The target is the hydrogenase maturation factor HypA from a Deltaproteobacteria bacterium.

Target sequence: MHELGIARDILDIAVAEAGKHGSRRITRVDIEVGVLRGVVPENLAFLFGYAAKGTIAEGARLSIEEQPARVDCGACGPAEVRAFIVGCPECGSPTARIDGGDALRILSIEIDDPPPREA

Starting binder sequence: GFYFLMFDPNGGGYQTFLMHPENPEDEELGRKIRKLFEKYEDSAELRREARREIWSLRRESKSKKEFREKLRKYLKEKL

Predicted starting complex, target first:
């Protein structure tokens, strides 16, 4: 999955959701990304900022929380991993069951619309 | 005005709850939620738990008034 495509998808969803409420200024978007997606958080945040120019999310902060994966290895038992992996982190077994670590979702959006011009 | 869109942590689509942007009580509660997340800025686990707890308060409430009362008490305890 290309990071620019992910950044565009997140932006489009955030703008659409804020727009349902008439919102004019998104200041922060919080997301969860699974460690197995292989995303570099700094790259994703940069690309989000670039894509947000000219939208109601211009200047918004992208906050990224990484979702860990769980590994269940027959030989080593369960483990939690917070990095990209392809097998058991203890013995390297390629048959270890890997669960979680694949999230890509918005957790919250902060909005700070300017006040109405009316006195 | 400030407000907070929070998404369902259980991933059932893009269901959100909105603290109504025209309600000053909801703006105050939203700012307290942001303050709580700032308090927990170094722990994704604590932020995730807080989101789940806040959503639980919403699900168990029969009205927005009841939700606001429970949320205010929750935030007072955590802040």

All structures and binding outcomes here are computed predictions, not measurements.

## Variant 1: Asn10Pro + Arg34Glu

The binder's loop residue Asn10 grazes target Arg105, and Arg34 in its first helix grazes target Glu110. What happens when both change?

Result: Predicted binding is greatly reduced, and no reliable complex emerges. Glu34 may repel Glu110, or proline may distort the loop; the effects cannot be separated.

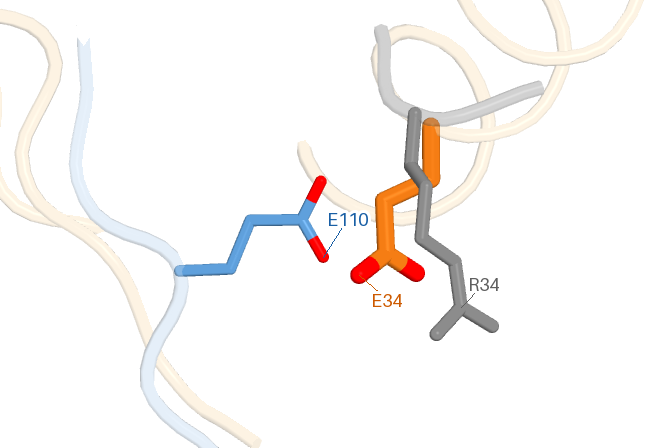
Arg34Glu near target Glu110, overlaid on the earlier pose, with the old side chain gray, the new one orange and target residues blue. In every panel, a dashed line is a polar contact in that particular model; the text follows the consensus of the predictions, so the two can differ.

## Variant 2: Arg51Tyr

Arg51, in the binder's second helix, forms a salt bridge with target Glu65 and rests against Leu107. Can tyrosine take its place?

Result: The variant ranks lower, with an uncertain placement. The bulky ring may fit this site poorly.

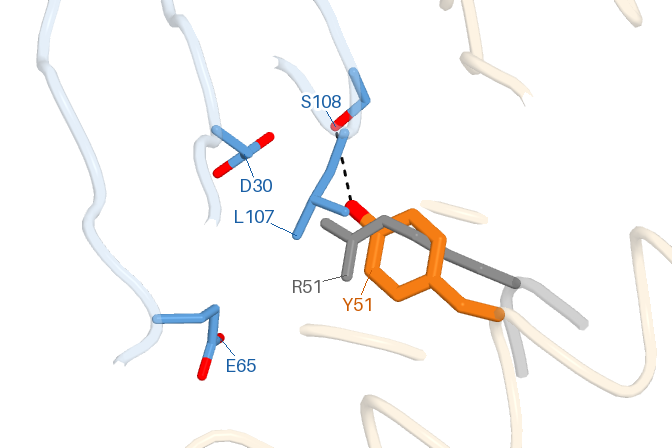
Arg51Tyr with target Asp30, Glu65, Leu107 and Ser108.

## Variant 3: Pro9Met

The backbone of binder Pro9 hydrogen-bonds to target Arg105. How does methionine fare in this loop?

Result: Predicted binding is reduced, and the binder has no dependable position. Proline's rigidity may hold the loop in shape for that bond.

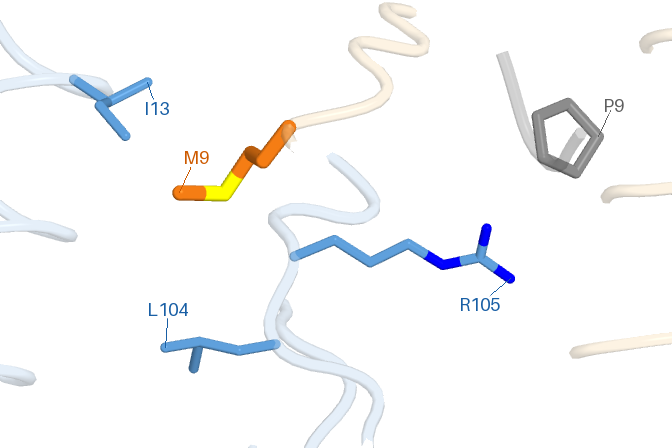
Pro9Met, overlaid on the earlier pose, with target Ile13, Leu104 and Arg105.

## Variant 4: Phe2Lys

Phe2, in the binder's first strand, lies against target Glu110. What does a positive charge do here?

Result: It ranks worse and yields no trustworthy complex. Although lysine could pair with glutamate, the ring's flat packing surface seems to matter more.

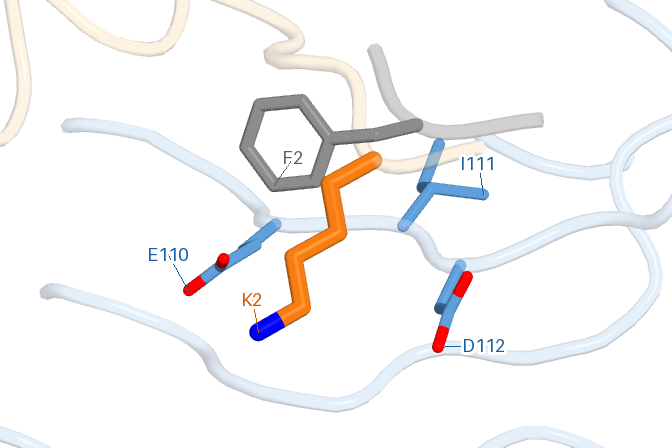
Phe2Lys with target Glu110, Ile111 and Asp112.

## Variant 5: Arg51His

Can histidine stand in for binder Arg51 against target Glu65 and Leu107?

Result: Predicted binding is essentially unchanged, and the baseline keeps arginine. His51 lacks the salt bridge but still touches Leu107 and hydrogen-bonds to its backbone, which may compensate. Binder Arg48 also reaches Leu107.

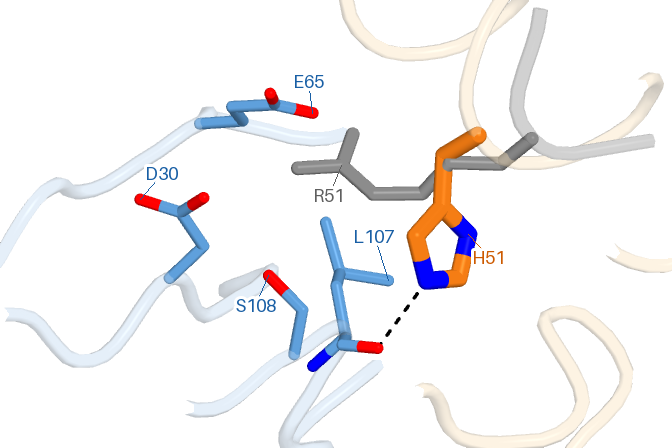
Arg51His with target Asp30, Glu65, Leu107 and Ser108.

## Variant 6: Phe7Leu

Phe7, in the binder's first strand, contacts target Glu17 and the stretch from Ile106 to Ile109, pairing its backbone with Leu107. How does leucine compare?

Result: The variant ranks lower. Leu7 keeps the backbone pairing but packs only against Arg105 and Leu107, and binder Pro9 loses its hydrogen bond. Leucine is probably too small to span the target's helix and strand.

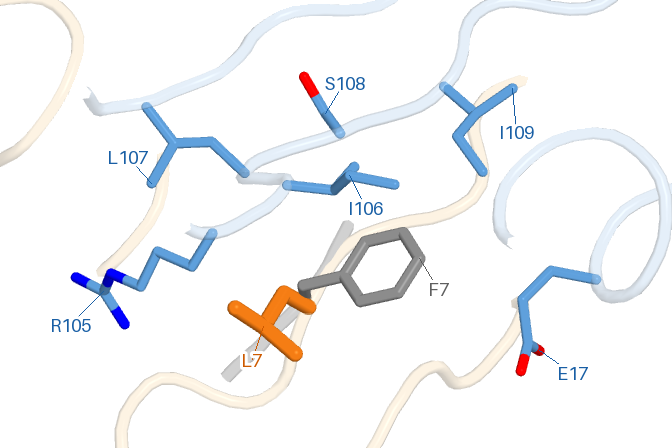
Phe7Leu with target Glu17 and Arg105 through Ile109.

## Variant 7: Arg31Phe

Arg31, in the binder's first helix, has no lasting contact with the target. What does an aromatic ring do there?

Result: The ranking stays about level, and the change is not kept. Phe31 makes no lasting contact either, which likely explains the indifference.

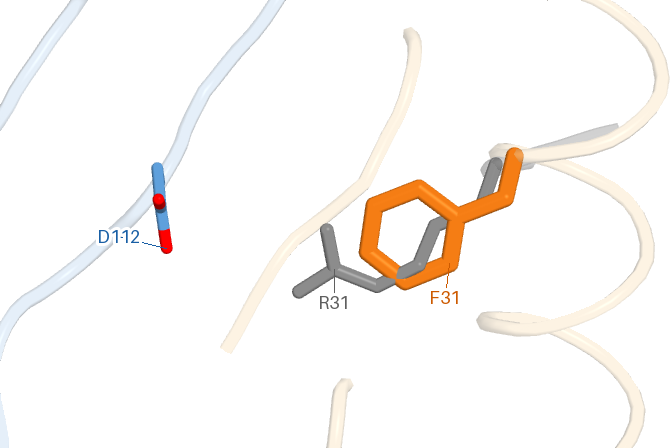
Arg31Phe with target Asp112.

## Variant 8: Arg51Lys

Lysine carries the same charge as binder Arg51, which touches target Glu65 and Leu107. Are the two interchangeable?

Result: Predicted binding is sharply reduced, leaving no credible pose. Charge alone is evidently insufficient. Arginine and histidine both offer flat, nitrogen-bearing groups that may suit this site.

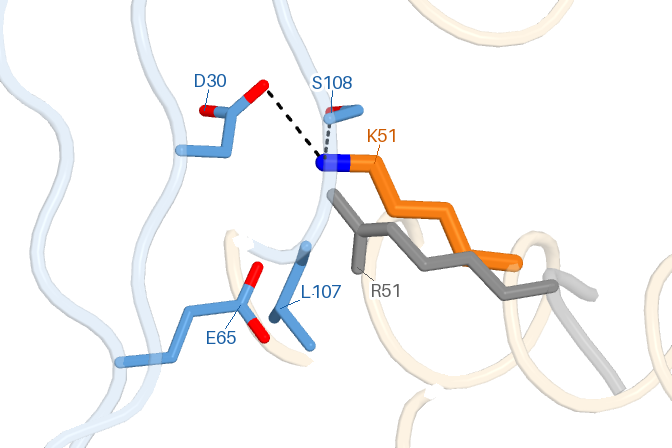
Arg51Lys with target Asp30, Glu65, Leu107 and Ser108.

## Variant 9: Leu5Ile

Leu5, in the binder's first strand, touches target Glu17, His21, Ile109 and Ile111, and pairs its backbone with Ile109. What follows from moving its branch point?

Result: Predicted binding is greatly improved, and this becomes the baseline. Ile5 keeps the pairing but packs only against Glu17 and Ile109. Elsewhere, binder Tyr3 trades target Ser23 for Asp113, Arg34 meets target Arg28, and Arg51 hydrogen-bonds to target Ser108. Branching next to the backbone favors strands, so isoleucine may steady the pairing.

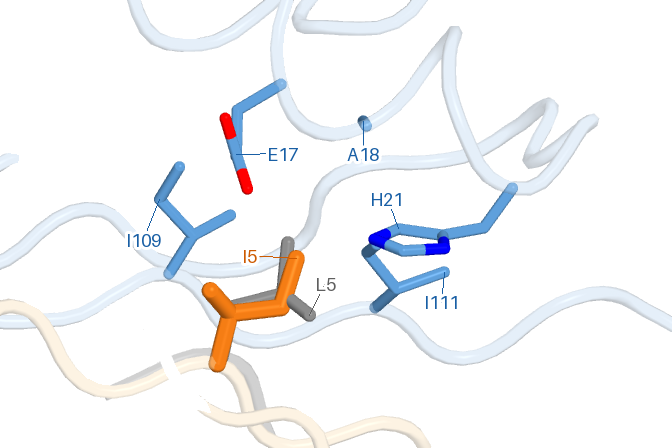
Leu5Ile with target Glu17, Ala18, His21, Ile109 and Ile111.

## Variant 10: Arg51Gln

Binder Arg51 now rests on target Leu107 and hydrogen-bonds to Ser108. How does a neutral amide perform?

Result: This variant ranks far lower. Gln51 still touches Leu107, but the Ser108 bond is gone, as is binder Phe4's contact with that serine. Glutamine may not reproduce the hydrogen bonding available to arginine or histidine here.

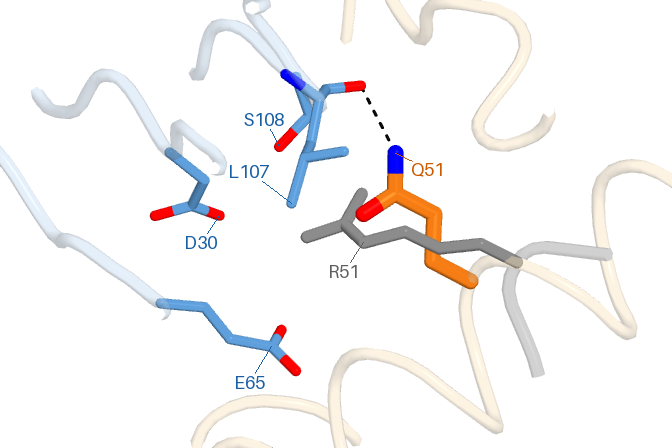
Arg51Gln with target Asp30, Glu65, Leu107 and Ser108.

## Variant 11: Ile5Pro + Thr16Arg

Binder Ile5 pairs with target Ile109 and touches Glu17, to which Thr16, in the binder's second strand, hydrogen-bonds. What if both are replaced?

Result: The pair ranks much worse, with no reliable placement. Proline lacks the backbone NH used in strand pairing, making it a likely cause, though Arg16 is not tested alone.

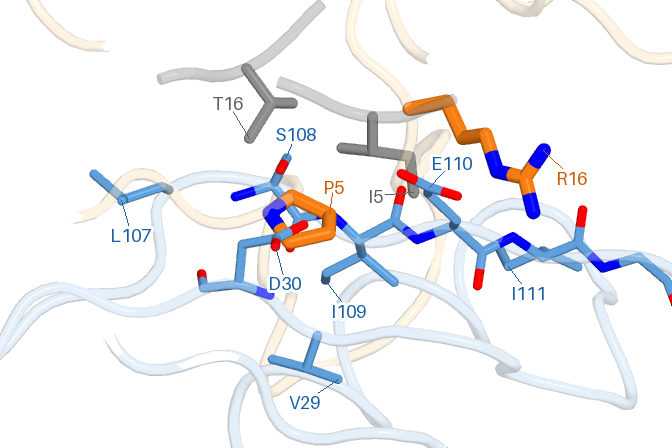
Ile5Pro + Thr16Arg, overlaid on the earlier pose, with target Val29, Asp30 and Leu107 through Asp112.

## Variant 12: Phe2Leu + Ile5Glu

Binder Phe2 lies on target Glu110, while Ile5 contacts Glu17 and Ile109. How does the strand respond to leucine and glutamate?

Result: Predicted binding is strongly reduced. Leu2 only brushes target residues 110 to 112. Glu5 keeps the backbone pairing and hydrogen-bonds to target His21, but sits close to the negative Glu17. Lost packing and repulsion may both contribute.

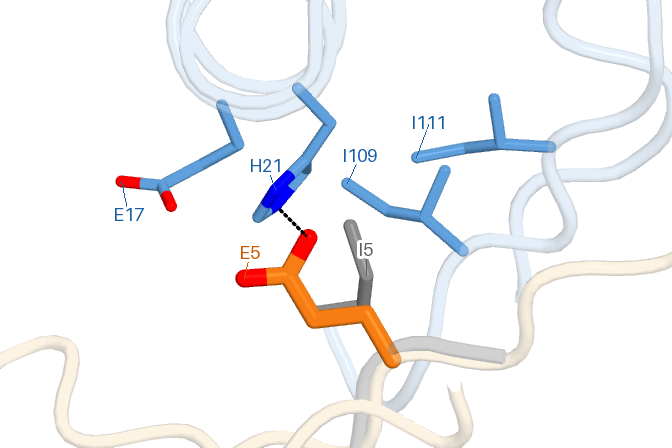
Ile5Glu with target Glu17, His21, Ile109 and Ile111.

## Variant 13: Arg34Asn

Binder Arg34 now forms a salt bridge with target Glu110 and lies against Arg28, despite their like charges. What does a short, neutral residue do?

Result: It ranks far worse, and the complex becomes uncertain. Losing the salt bridge probably outweighs any relief from repulsion.

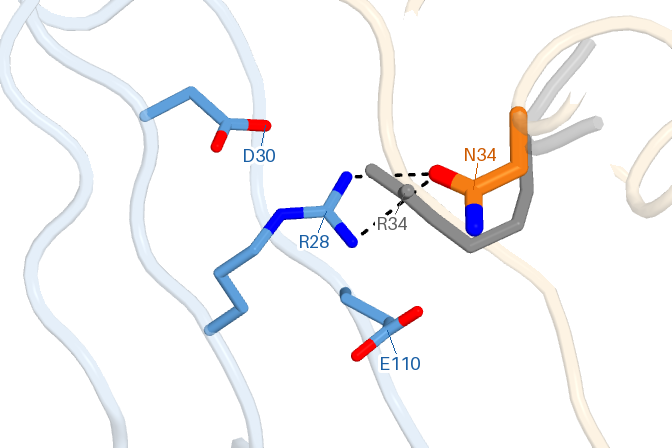
Arg34Asn with target Arg28, Asp30 and Glu110.

## Variant 14: Tyr3Gln + Arg34Tyr

Binder Tyr3 pairs its backbone with target Ile111 and touches Ile111 and Asp113; Arg34 contacts target Arg28 and Glu110. What comes of changing both?

Result: The variant ranks much lower. Gln3 keeps the Ile111 contacts and hydrogen-bonds to target Ser23, but leaves Asp113. Tyr34 touches Arg28 and Glu110 and hydrogen-bonds to target Asp30, without a salt bridge. Either the lost ring or the lost charge could be responsible.

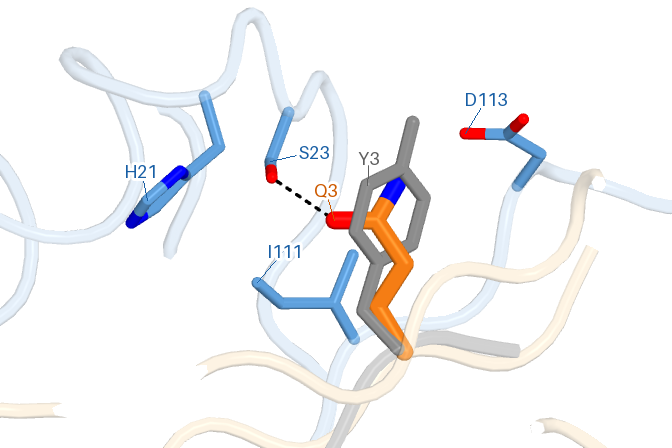
Tyr3Gln with target His21, Ser23, Ile111 and Asp113.

## Variant 15: Phe2Tyr

The ring of binder Phe2 rests on target Glu110. What does adding a hydroxyl do?

Result: Predicted binding is improved, and the baseline takes Tyr2. It keeps the packing and hydrogen-bonds to Glu110, while binder Arg34 adds a salt bridge with target Asp30. A ring with a polar tip appears to suit both the glutamate's carbon chain and its charged end.

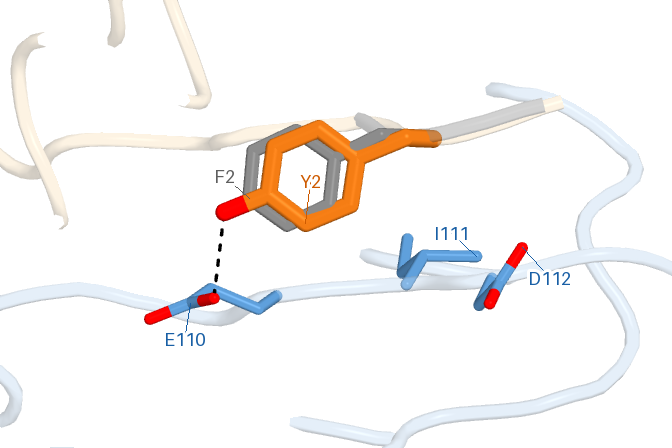
Phe2Tyr with target Glu110, Ile111 and Asp112.

## Variant 16: Phe7Ala

Binder Phe7 touches target Glu17, Ile106, Leu107 and Ile109. How does alanine fare in its place?

Result: Predicted binding is reduced. Ala7 retains only its packing and backbone pairing with Leu107, although binder Tyr14 reaches Ile106. As with leucine, the smaller side chain probably leaves the site underfilled.

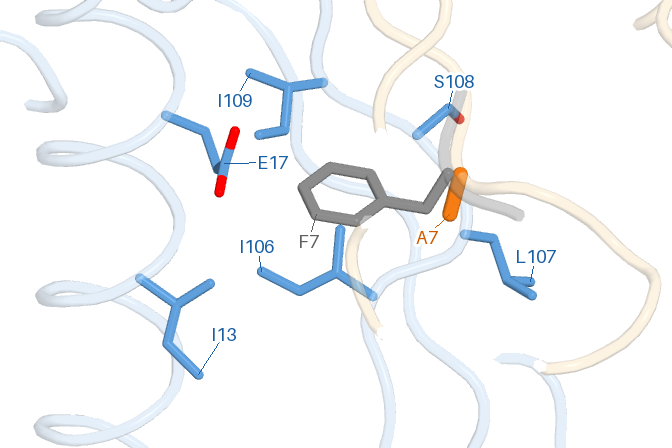
Phe7Ala with target Ile13, Glu17 and Ile106 through Ile109.

## Variant 17: Arg34Trp

Binder Arg34 forms salt bridges with target Asp30 and Glu110 beside Arg28. Can tryptophan serve here?

Result: It ranks far lower and has no convincing pose. Every replacement tried here removes the positive charge, suggesting that this acidic pair favors one.

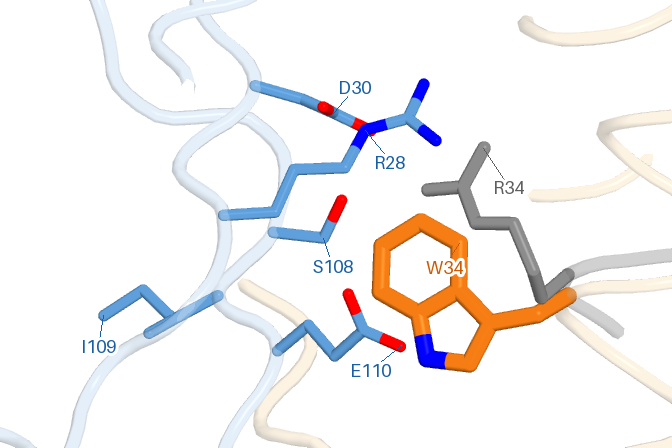
Arg34Trp with target Arg28, Asp30 and Ser108 through Glu110.

## Variant 18: Leu18Ala + Lys78Leu

In the baseline, neither Leu18 in the binder's second strand nor Lys78 in its third helix steadily touches the target. What happens when both change?

Result: The variant ranks higher, and both changes join the baseline. Ala18 just grazes target His21, and Leu78 stays clear of the interface. Binder Tyr3 gains contact with His21, and Phe7 with target Ile13. The binder may settle more closely, but neither change can be credited alone.

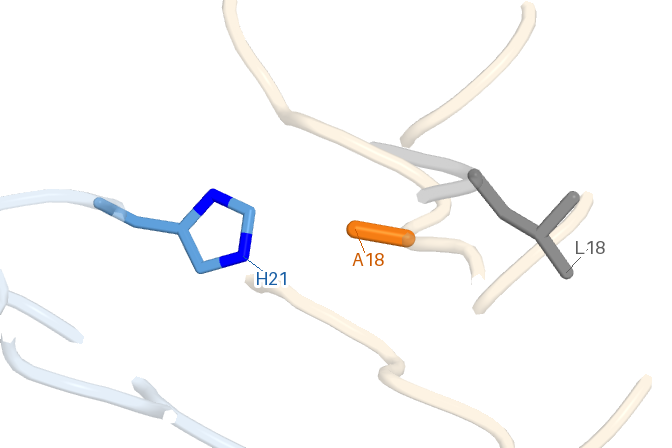
Leu18Ala with target His21, the old binder overlaid on the new pose.

## Variant 19: Tyr14Gln + Glu60Asn

The binder's loop residue Tyr14 touches target Ile13, while Glu60 in its second helix makes no lasting contact. What do two amides do?

Result: Predicted binding is about the same, so neither change is kept. Neither new residue steadily touches the target, suggesting that Tyr14's contact is dispensable.

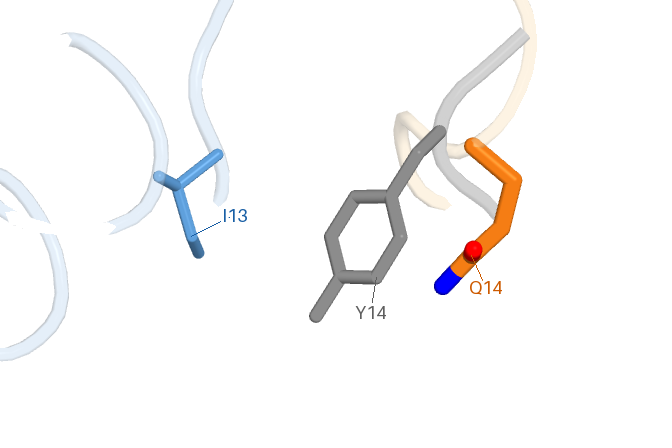
Tyr14Gln with target Ile13.

## What the predictions favor

The best design is variant 18, carrying Phe2Tyr + Leu5Ile + Leu18Ala + Lys78Leu. It ranks far above the start, with a confidently predicted interface.

Final binder sequence: GYYFIMFDPNGGGYQTFAMHPENPEDEELGRKIRKLFEKYEDSAELRREARREIWSLRRESKSKKEFREKLRKYLKELL

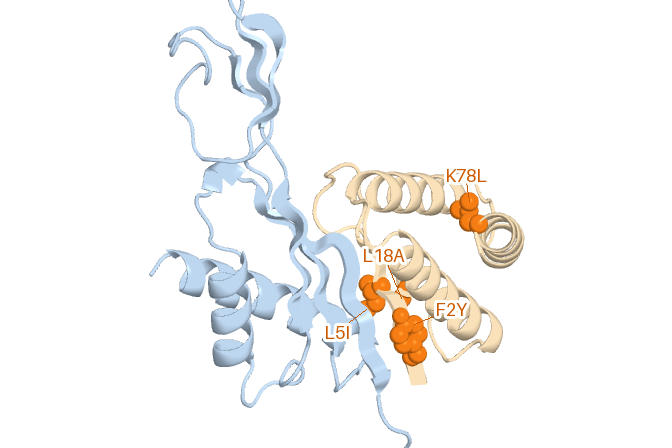
The final complex, with the target pale blue, the binder pale orange and side chains that differ from the start as orange spheres.

The predictions favor a binder strand running along the target's own, with binder positions 1, 3, 5 and 7 pairing with target Asp113, Ile111, Ile109 and Leu107. Position 2 does best with tyrosine, which packs against target Glu110 and hydrogen-bonds to it. Position 5 favors nonpolar, strand-forming isoleucine, and position 7 a ring large enough to reach from target Ile13 and Glu17 to Ile106 and Ile109. Proline is preferred over methionine in the loop at position 9.

From the binder's helices, the predictions favor arginine at 34, facing target Asp30 and Glu110, and at 51, against Leu107 and Ser108, where histidine also serves in the starting design. Binder Arg47 and Arg48 form salt bridges with target Glu65 and Glu32, though neither is tested. Positions 14, 31 and 60 appear tolerant.

The modelled results argue against shrinking Phe7, placing lysine at 2, removing the charge at 34, or using lysine, glutamine or tyrosine at 51. Proline and glutamate at position 5 also look unfavorable, although each is seen only alongside another change.